Biochemist: The target is UPF0102 protein U2P91_02715 from Eubacteriales, possibly just one domain of it.

Target sequence: MKTHNLKKGKAGEALAVTFLENINHRICQMNYKKPSGEIDLITQDGDTLVFVEVKYRKNLDYGYPREAVNRAKQKRIAKTALWYLKEKQLDDVSVRFDVIEIYYGLDGEQVINHFENAFSF

Starting nanobody, numbered sequentially: QVQLQESGGGLVQAGGSLRLSCAASGSIFSIRIVGWYRQAPGKQRELLASILSDGDTDYADSVKDRFTISRDNAKNTVYLQINSLKPEDTAVYYCNSLGPGDESASGLYWGQGTQVTVSS

Folding the sequences together gives this model.
């Protein structure tokens, strides 16, 4: 069994990291925090810098309606991304905002869904 | 394509004020988040303030008591009011926006900059 060291406080982020690395994203930063907000993961996918929100699905007892990242959270992510771009002096970049959704299916199977370009501004 | 143009810079004496403008062309919602930056010669560009389409703002600590960011959505324009100017505020001031780009990704759009020069 593959063992992956979990980051303190966030099991889902460790799963998301493994998933994204398996599809050739390079992890640039985890848990980037500013007064404006927090970004769970920042990765590089080819020439695109990707800001990733990691979510658990709320309830396994119902069907699978997805919960969108609410607009307030999207705004905090966008403002925080501007701070990251300035901090890293990235002036001419392509950017994308992705969501990784994690849940356990009805048979106990771990499911990871990746939504590329899940929101934009 | 989104196009941004800064204006309102110039020469001003210390203690004075200027209002900088960042005007965008395109659809009425072509820009959503706008950041204002400055870059003095030989220095790194610094983020001063940002504003969302609904008016929500964020400021760097260094300027939050002297600078005010605002927007007029009808004119698709964002302003930076810069008060109590000091010679150390001399720089080229830029605006940018994270906005729609090609179908494959969002883009980062910059204006060409406006010079602010503060004399003592």
């Amino acid at each position: 069994m593959k063992t992956h060291n979990l980051k303190k406080g966030k099991a889902g982020e460790a799963l998301a990291v493994t998933f994204l690395e398996n599809i050739n994203h390079r992890i640039c930063q985890m848990n980037y925090k500013k007064p404006s907000g927090e970004i769970d993961l920042i990765t590089q996918d080819g020439d695109t810098l990707v800001f990733v929100e990691v979510k658990y699905r709320k309830n396994l007892d119902y069907g699978y309606p997805r919960e969108a990242v609410n607009r307030a959270k999207q705004k905090r992510i966008a403002k925080t991304a501007l701070w990251y771009l300035k901090e890293k002096q990235l002036d001419d970049v392509s950017v994308r905002f992705d969501v990784i959704e994690i849940y356990y299916g009805l048979d106990g199977e771990q499911v990871i869904n990746h939504f590329e370009n899940a929101f934009s501004f | 394509q989104v196009q941004l143009q800064e204006s309102g810079g110039g020469l001003v004496q210390a203690g004075g004020s200027l209002r900088l403008s960042c005007a965008a062309s395109g659809s009425i919602f072509s820009i959503r988040i706008v950041g204002w930056y400055r870059q003095a010669p030989g220095k790194q560009r610094e983020l001063l303030a940002s504003i969302l389409s609904d008016g929500d703002t964020d400021y760097a600590d260094s300027v939050k008591d002297r600078f005010t960011i605002s927007r007029d959505n009808a004119k698709n324009t964002v302003y930076l009011q810069i008060n109590s100017l000091k010679p150390e505020d001399t720089a080229v001031y830029y605006c940018n926006s994270l906005g729609p780009g090609d179908e494959s990704a969002s883009g980062l759009y910059w204006g060409q900059g406006t010079q602010v020069t503060v004399s003592s």

Structural biologist: Every structure and every effect on binding here comes from computation, not experiment.

Biochemist: Is changing the nanobody's Gly35 to Lys and Leu98 to Val an upgrade?

Structural biologist: No, a predicted downgrade. Gly35 in CDR1 grazes target Leu82, and Leu98 in CDR3 rests against target Val95 and Phe97. The variant has no reliable pose. Lysine may crowd a greasy spot, or valine may be too short.

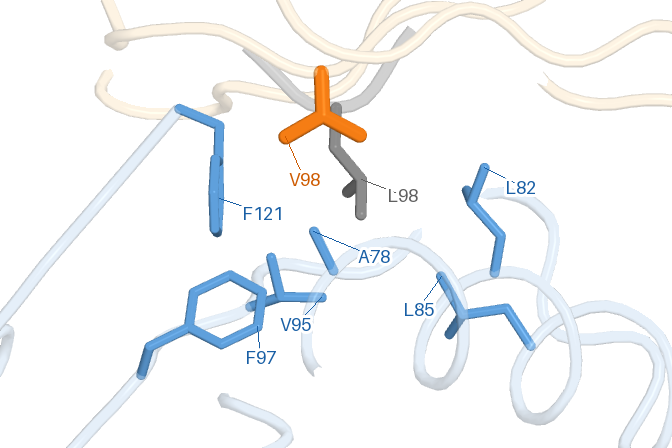
Leu98 to Val, overlaid on the earlier pose near target Val95 and Phe97, with the old side chain gray, the new orange and target residues blue. The close-ups each come from a single predicted structure, whose polar contacts are dashed; the text counts only contacts that most of the models share.

Biochemist: Does Ser50 to Trp enhance affinity over the incumbent, still the starting design?

Structural biologist: No, predicted affinity is diminished. This CDR2 serine just reaches target Lys79 and Leu82. With tryptophan, no convincing complex emerges, perhaps because the ring lacks room against that helix.

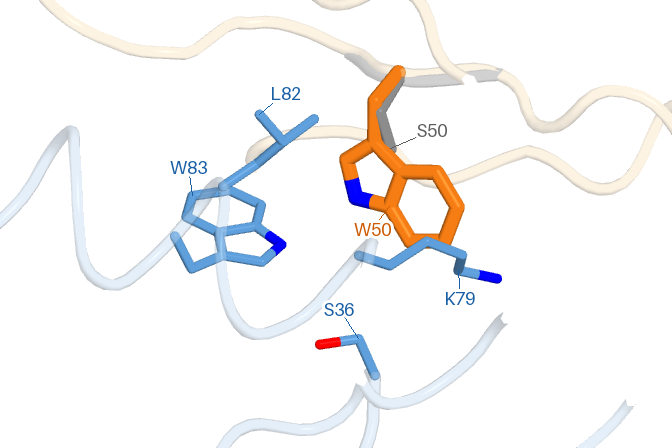
Ser50 to Trp, overlaid on the earlier pose near target Lys79 and Leu82.

Biochemist: If built, would Ser104 to Arg beat the incumbent?

Structural biologist: Most likely yes, by the prediction, so it becomes the incumbent. The CDR3 serine has no lasting contact, while arginine brushes target Arg96, Glu116 and Asn117. Attraction to the glutamate may help, though the contacts are faint.

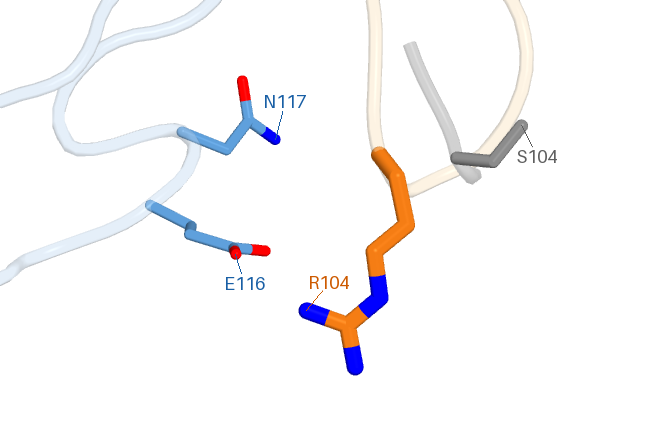
Ser104 to Arg, with target Glu116 and Asn117.

Biochemist: What's the effect of Gly35 to Arg with Arg104 to Phe?

Structural biologist: Strongly negative, as modelled, with no dependable pose. A long, charged side chain again replaces the glycine beside target Leu82, and the positive charge near target Glu116 disappears. Either could be responsible.

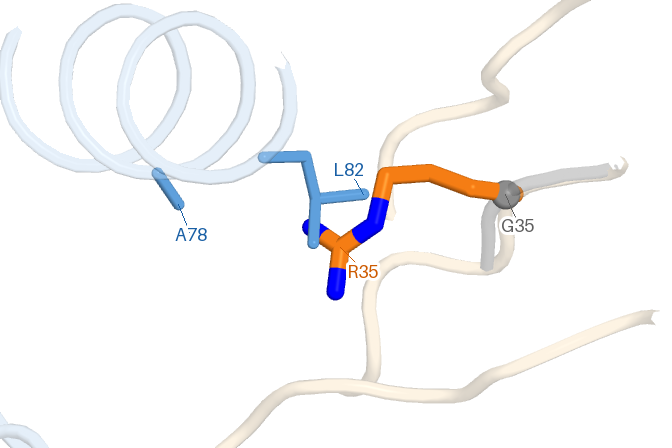
Gly35 to Arg, overlaid on the earlier pose near target Ala78 and Leu82.

Biochemist: What's the verdict on Ala105 to Tyr?

Structural biologist: Unfavourable, with weaker predicted binding. The CDR3 alanine skims target Thr48, Ser94, Val95 and Asn117, whereas tyrosine settles against Ser94. That firmer contact doesn't explain the loss.

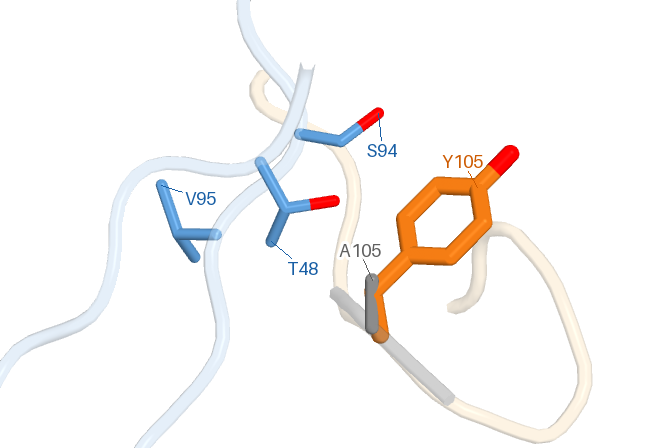
Ala105 to Tyr, with target Thr48, Ser94 and Val95.

Biochemist: Is Arg104 to Trp an upgrade?

Structural biologist: No, a large predicted downgrade, and the pose becomes uncertain. Arginine lies near target Arg96, Glu116 and Asn117, a polar patch that may suit a flexible, charged side chain better than this bulky ring system.

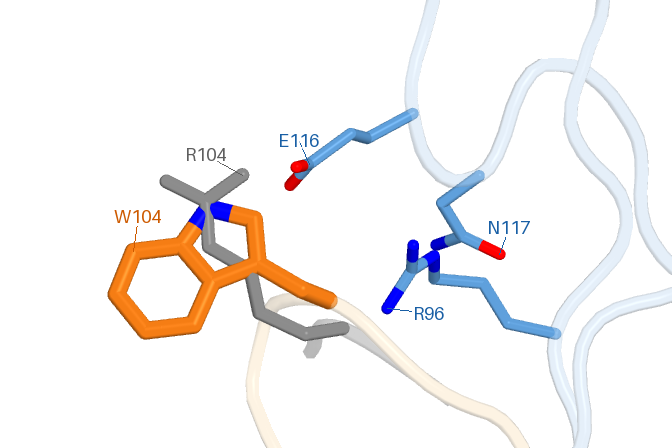
Arg104 to Trp, with target Arg96, Glu116 and Asn117.

Biochemist: Does Arg32 to Asn enhance affinity?

Structural biologist: Yes, computed affinity is enhanced, and we keep it. Both residues lean on target Phe121 from CDR1, but in the starting design arginine sits close to target Arg71, so asparagine plausibly relieves repulsion. In CDR2, Ser50 now meets target Lys79, and Ser53 hydrogen-bonds to target Lys75 as Asp54 loses its salt bridge there.

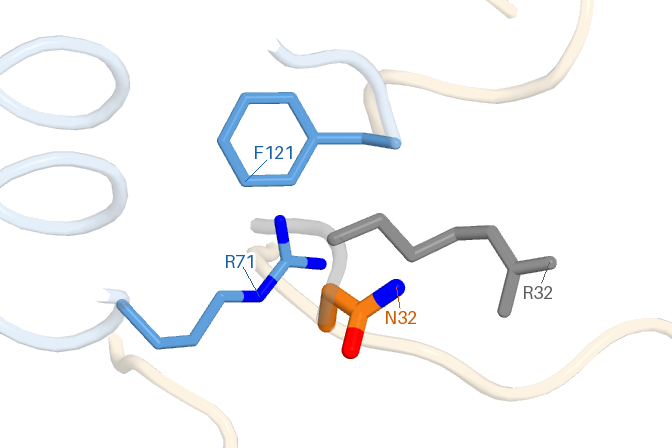
Arg32 to Asn, with target Arg71 and Phe121.

Biochemist: Would Ser106 to Trp beat the incumbent?

Structural biologist: Probably not; they're predicted to be even, so the incumbent stays. Tryptophan keeps this CDR3 position's backbone hydrogen bond with target Val95, nestles against target Val95, Phe97 and Phe121, and hydrogen-bonds to target Asn117. Losing Ser50's contact with target Lys79 may offset that.

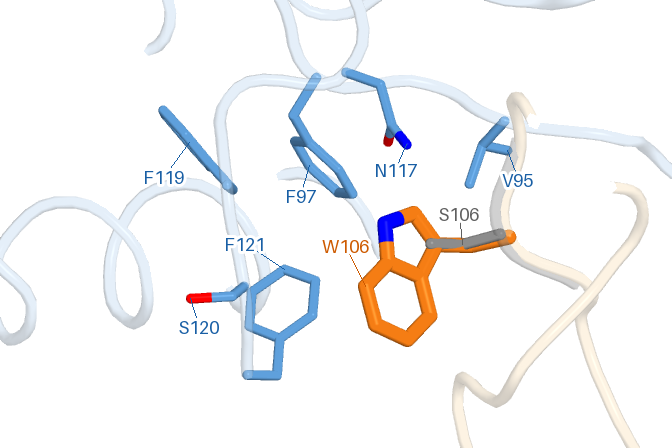
Ser106 to Trp, with target Val95, Phe97, Asn117 and Phe121.

Biochemist: What's the effect of Leu52 to Gln, Pro100 to Met and Glu103 to Val together?

Structural biologist: Strongly negative in the prediction, with no trustworthy pose. Leu52 in CDR2 lies along target Lys75 and Lys79. In CDR3, Pro100 grazes target Phe121 and Glu103 has no stable partner. Lost hydrophobic packing or a loosened loop could each contribute.

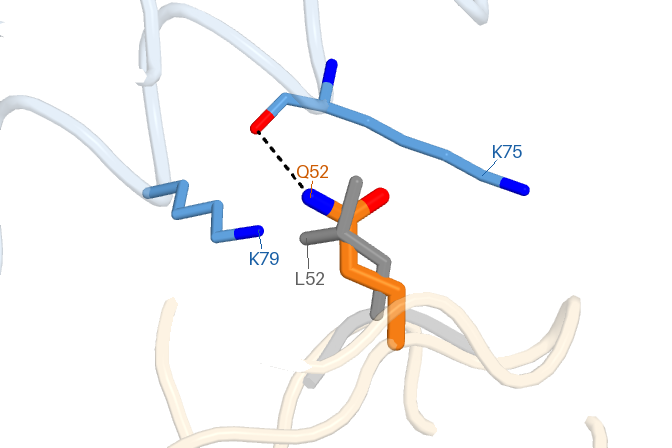
Leu52 to Gln, with target Lys75 and Lys79.

Biochemist: And the verdict on Ile33 to Leu with Ser106 to Trp?

Structural biologist: Favourable: predicted binding improves, and both are kept. In CDR1, leucine retains isoleucine's contacts with target Ala78 and Leu82 but leaves Lys79, while Trp106 repeats its earlier interactions. Asp54 regains target Lys75 and Thr57 makes a backbone hydrogen bond to target Lys79, as the Ser50 and Ser53 contacts lapse. Tryptophan alone was neutral, so leucine seems to tip the balance, by itself or in partnership.

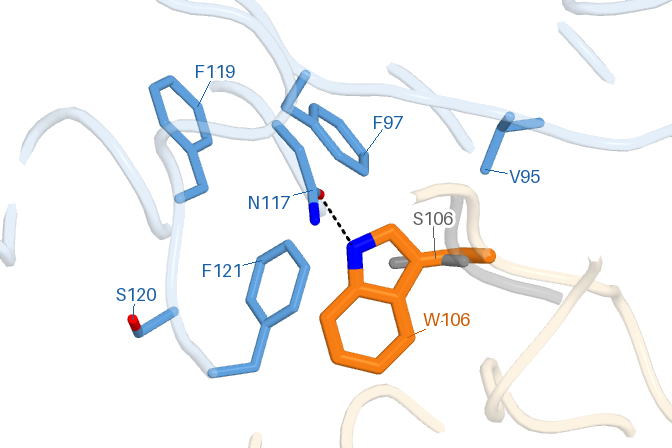
Ser106 to Trp, with target Val95, Phe97, Asn117 and Phe121.

Biochemist: Is combining Asp56 to Glu, Asp58 to Phe and Leu98 to Tyr an upgrade?

Structural biologist: No, a steep predicted downgrade, without a credible pose. In CDR2, Asp56 forms a salt bridge with target Lys79, and Asp58 touches that lysine and hydrogen-bonds to target Trp83. Leu98 sits against target Phe97 and Phe121. Disturbed polar pairing or an oversized tyrosine might be the cause.

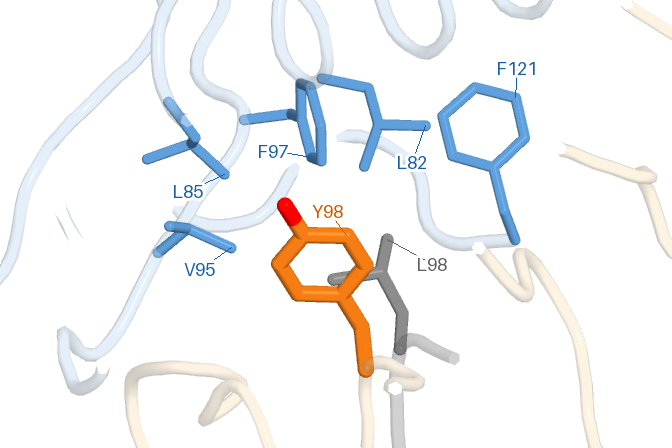
Leu98 to Tyr, with target Val95, Phe97 and Phe121.

Biochemist: Does Ala105 to Tyr enhance affinity in the current incumbent?

Structural biologist: No, predicted affinity is again diminished. Light contacts with target Thr48, Ser94 and Val95 give way to packing on Ser94. The repeat suggests the ring fits poorly beside Trp106's position, though the contacts don't show why.

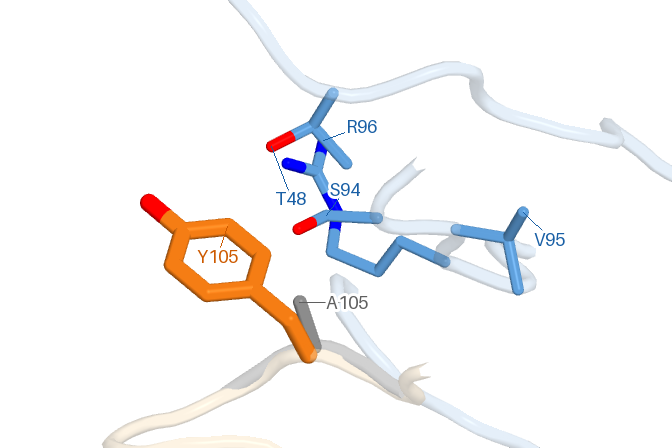
Ala105 to Tyr, with target Thr48, Ser94, Val95 and Arg96.

Biochemist: Would a design with Ser53 to Thr, Asp102 to Asn and Glu103 to Pro beat the incumbent?

Structural biologist: Most likely yes, as computed, and all three carry forward. Threonine in CDR2 presses on target Phe121, which serine only brushed. In CDR3, position 102 stays out of steady contact, while Pro103 newly skims target Asn117. The extra methyl, reduced negative charge or a stiffer loop might each help.

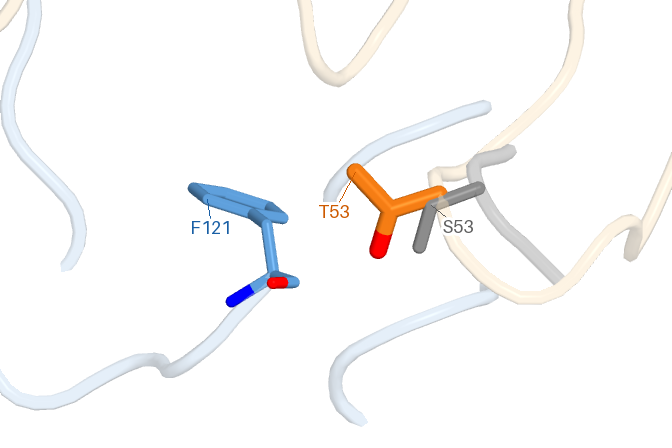
Ser53 to Thr, with target Phe121.

Biochemist: What's the effect of Ser30 to Ile, Ile31 to Leu and Leu98 to Met?

Structural biologist: Positive, in the model, making this the incumbent. Neither CDR1 position holds a contact before or after. Flexible Met98 keeps target Phe97 and Phe121 and adds Val95. Asn32 now hydrogen-bonds to target Phe121's backbone, Leu33 reaches that residue, and framework Tyr37 meets target Lys86. Better hydrophobic filling is plausible, but so is a reshaped CDR1.

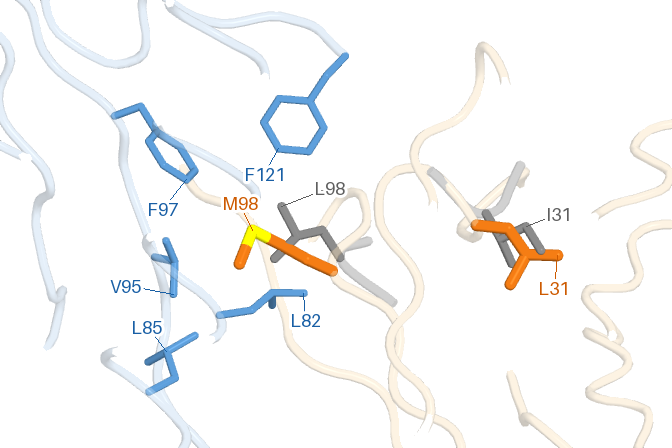
Leu98 to Met and Ile31 to Leu, with target Val95, Phe97 and Phe121.

Biochemist: What's the verdict on Leu33 to Asp?

Structural biologist: Very unfavourable, with much weaker predicted binding and no reliable pose. Leucine fits against target Ala78, Leu82 and Phe121. Aspartate would probably bury a charge among those nonpolar side chains.

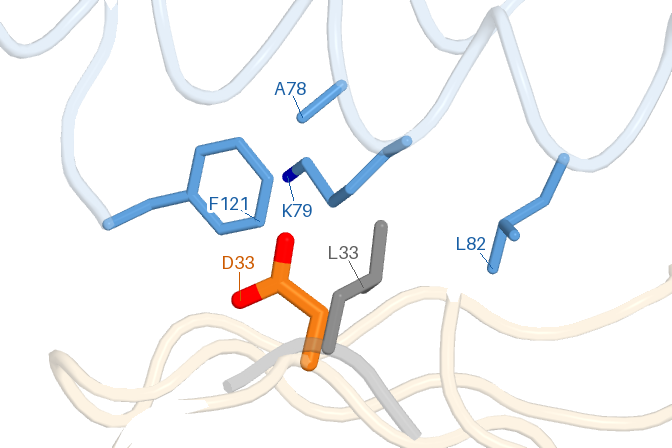
Leu33 to Asp, overlaid on the earlier pose near target Ala78, Leu82 and Phe121.

Biochemist: Are Leu52 to Met, Tyr59 to Lys and Arg104 to Tyr together an upgrade?

Structural biologist: No, more of a predicted sidegrade, so the incumbent stands. Methionine preserves leucine's packing on target Lys75, Lys79 and Phe121. Position 59 in CDR2 loses its faint touch on target Trp83. Arg104 by now has a salt bridge with target Glu116, which tyrosine trades for glancing contacts with target Arg96 and Asn117. So an aromatic at 104 can be tolerated, at least in this company.

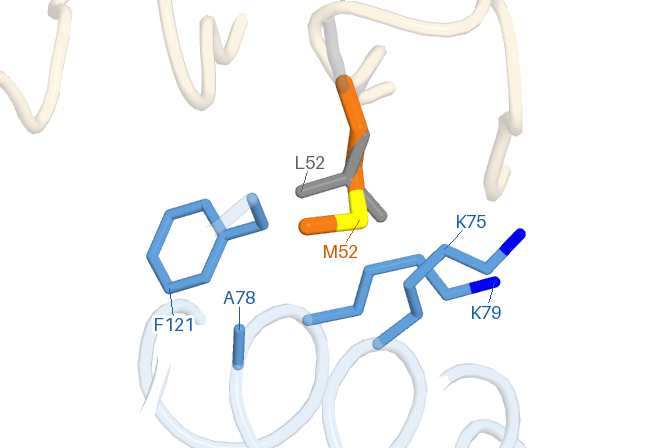
Leu52 to Met, with target Lys75, Lys79 and Phe121.

Biochemist: Do Leu33 to Gly, Asp54 to Glu and Ala105 to Lys enhance affinity?

Structural biologist: No, predicted affinity is greatly diminished, and the pose is unresolved. Glycine removes the side chain facing target Ala78, Leu82 and Phe121. Glutamate lengthens the partner of target Lys75, and lysine adds bulk and charge near target Ser94 and Val95. Any of these could contribute.

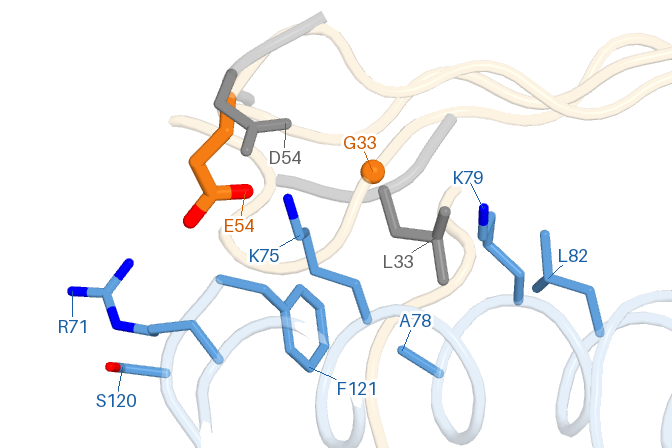
Leu33 to Gly and Asp54 to Glu, overlaid on the earlier pose near target Lys75, Ala78, Leu82 and Phe121.

Biochemist: Which design comes out best overall?

Structural biologist: The incumbent that introduced Ile30, Leu31 and Met98. It also carries Asn32, Leu33, Thr53, Asn102, Pro103, Arg104 and Trp106. It is predicted to bind far better than the start, with a confidently modelled interface.

Its sequence: QVQLQESGGGLVQAGGSLRLSCAASGSIFILNLVGWYRQAPGKQRELLASILTDGDTDYADSVKDRFTISRDNAKNTVYLQINSLKPEDTAVYYCNSMGPGNPRAWGLYWGQGTQVTVSS

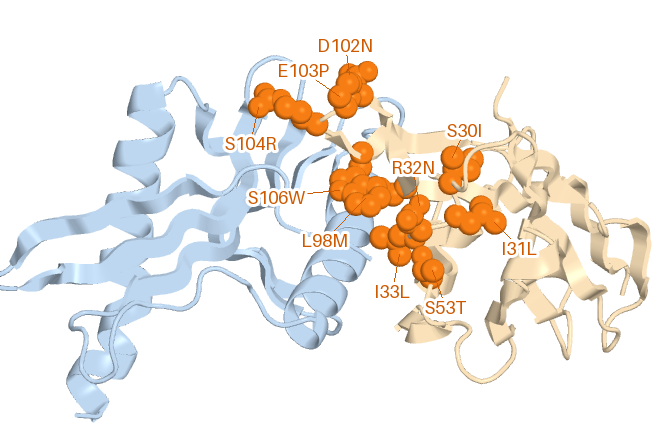
The whole final complex, with the target pale blue, the nanobody pale orange and side chains that differ from the start as orange spheres.

Biochemist: What does this target want from a binder?

Structural biologist: The predictions favour hydrophobic side chains over its nonpolar surface: Leu33 against target Ala78, Leu82 and Phe121, and Met98 and Trp106 against target Val95, Phe97 and Phe121. Leucine or methionine at 52 lines the target's helix, while framework Leu47 covers target Leu82 and Trp83.

Around that core, they favour complementary polar groups: Asp54 and Asp56 for target Lys75 and Lys79, Asp58 for target Trp83, framework Arg45 for target Asp91, and Arg104 for target Glu116. Neutral asparagine suits position 32, near target Arg71.

They disfavour aspartate at 33, tryptophan at 50 or 104, and tyrosine at 105. Long, positive side chains at 35 and glycine at 33 also look risky, though these appear only alongside other substitutions.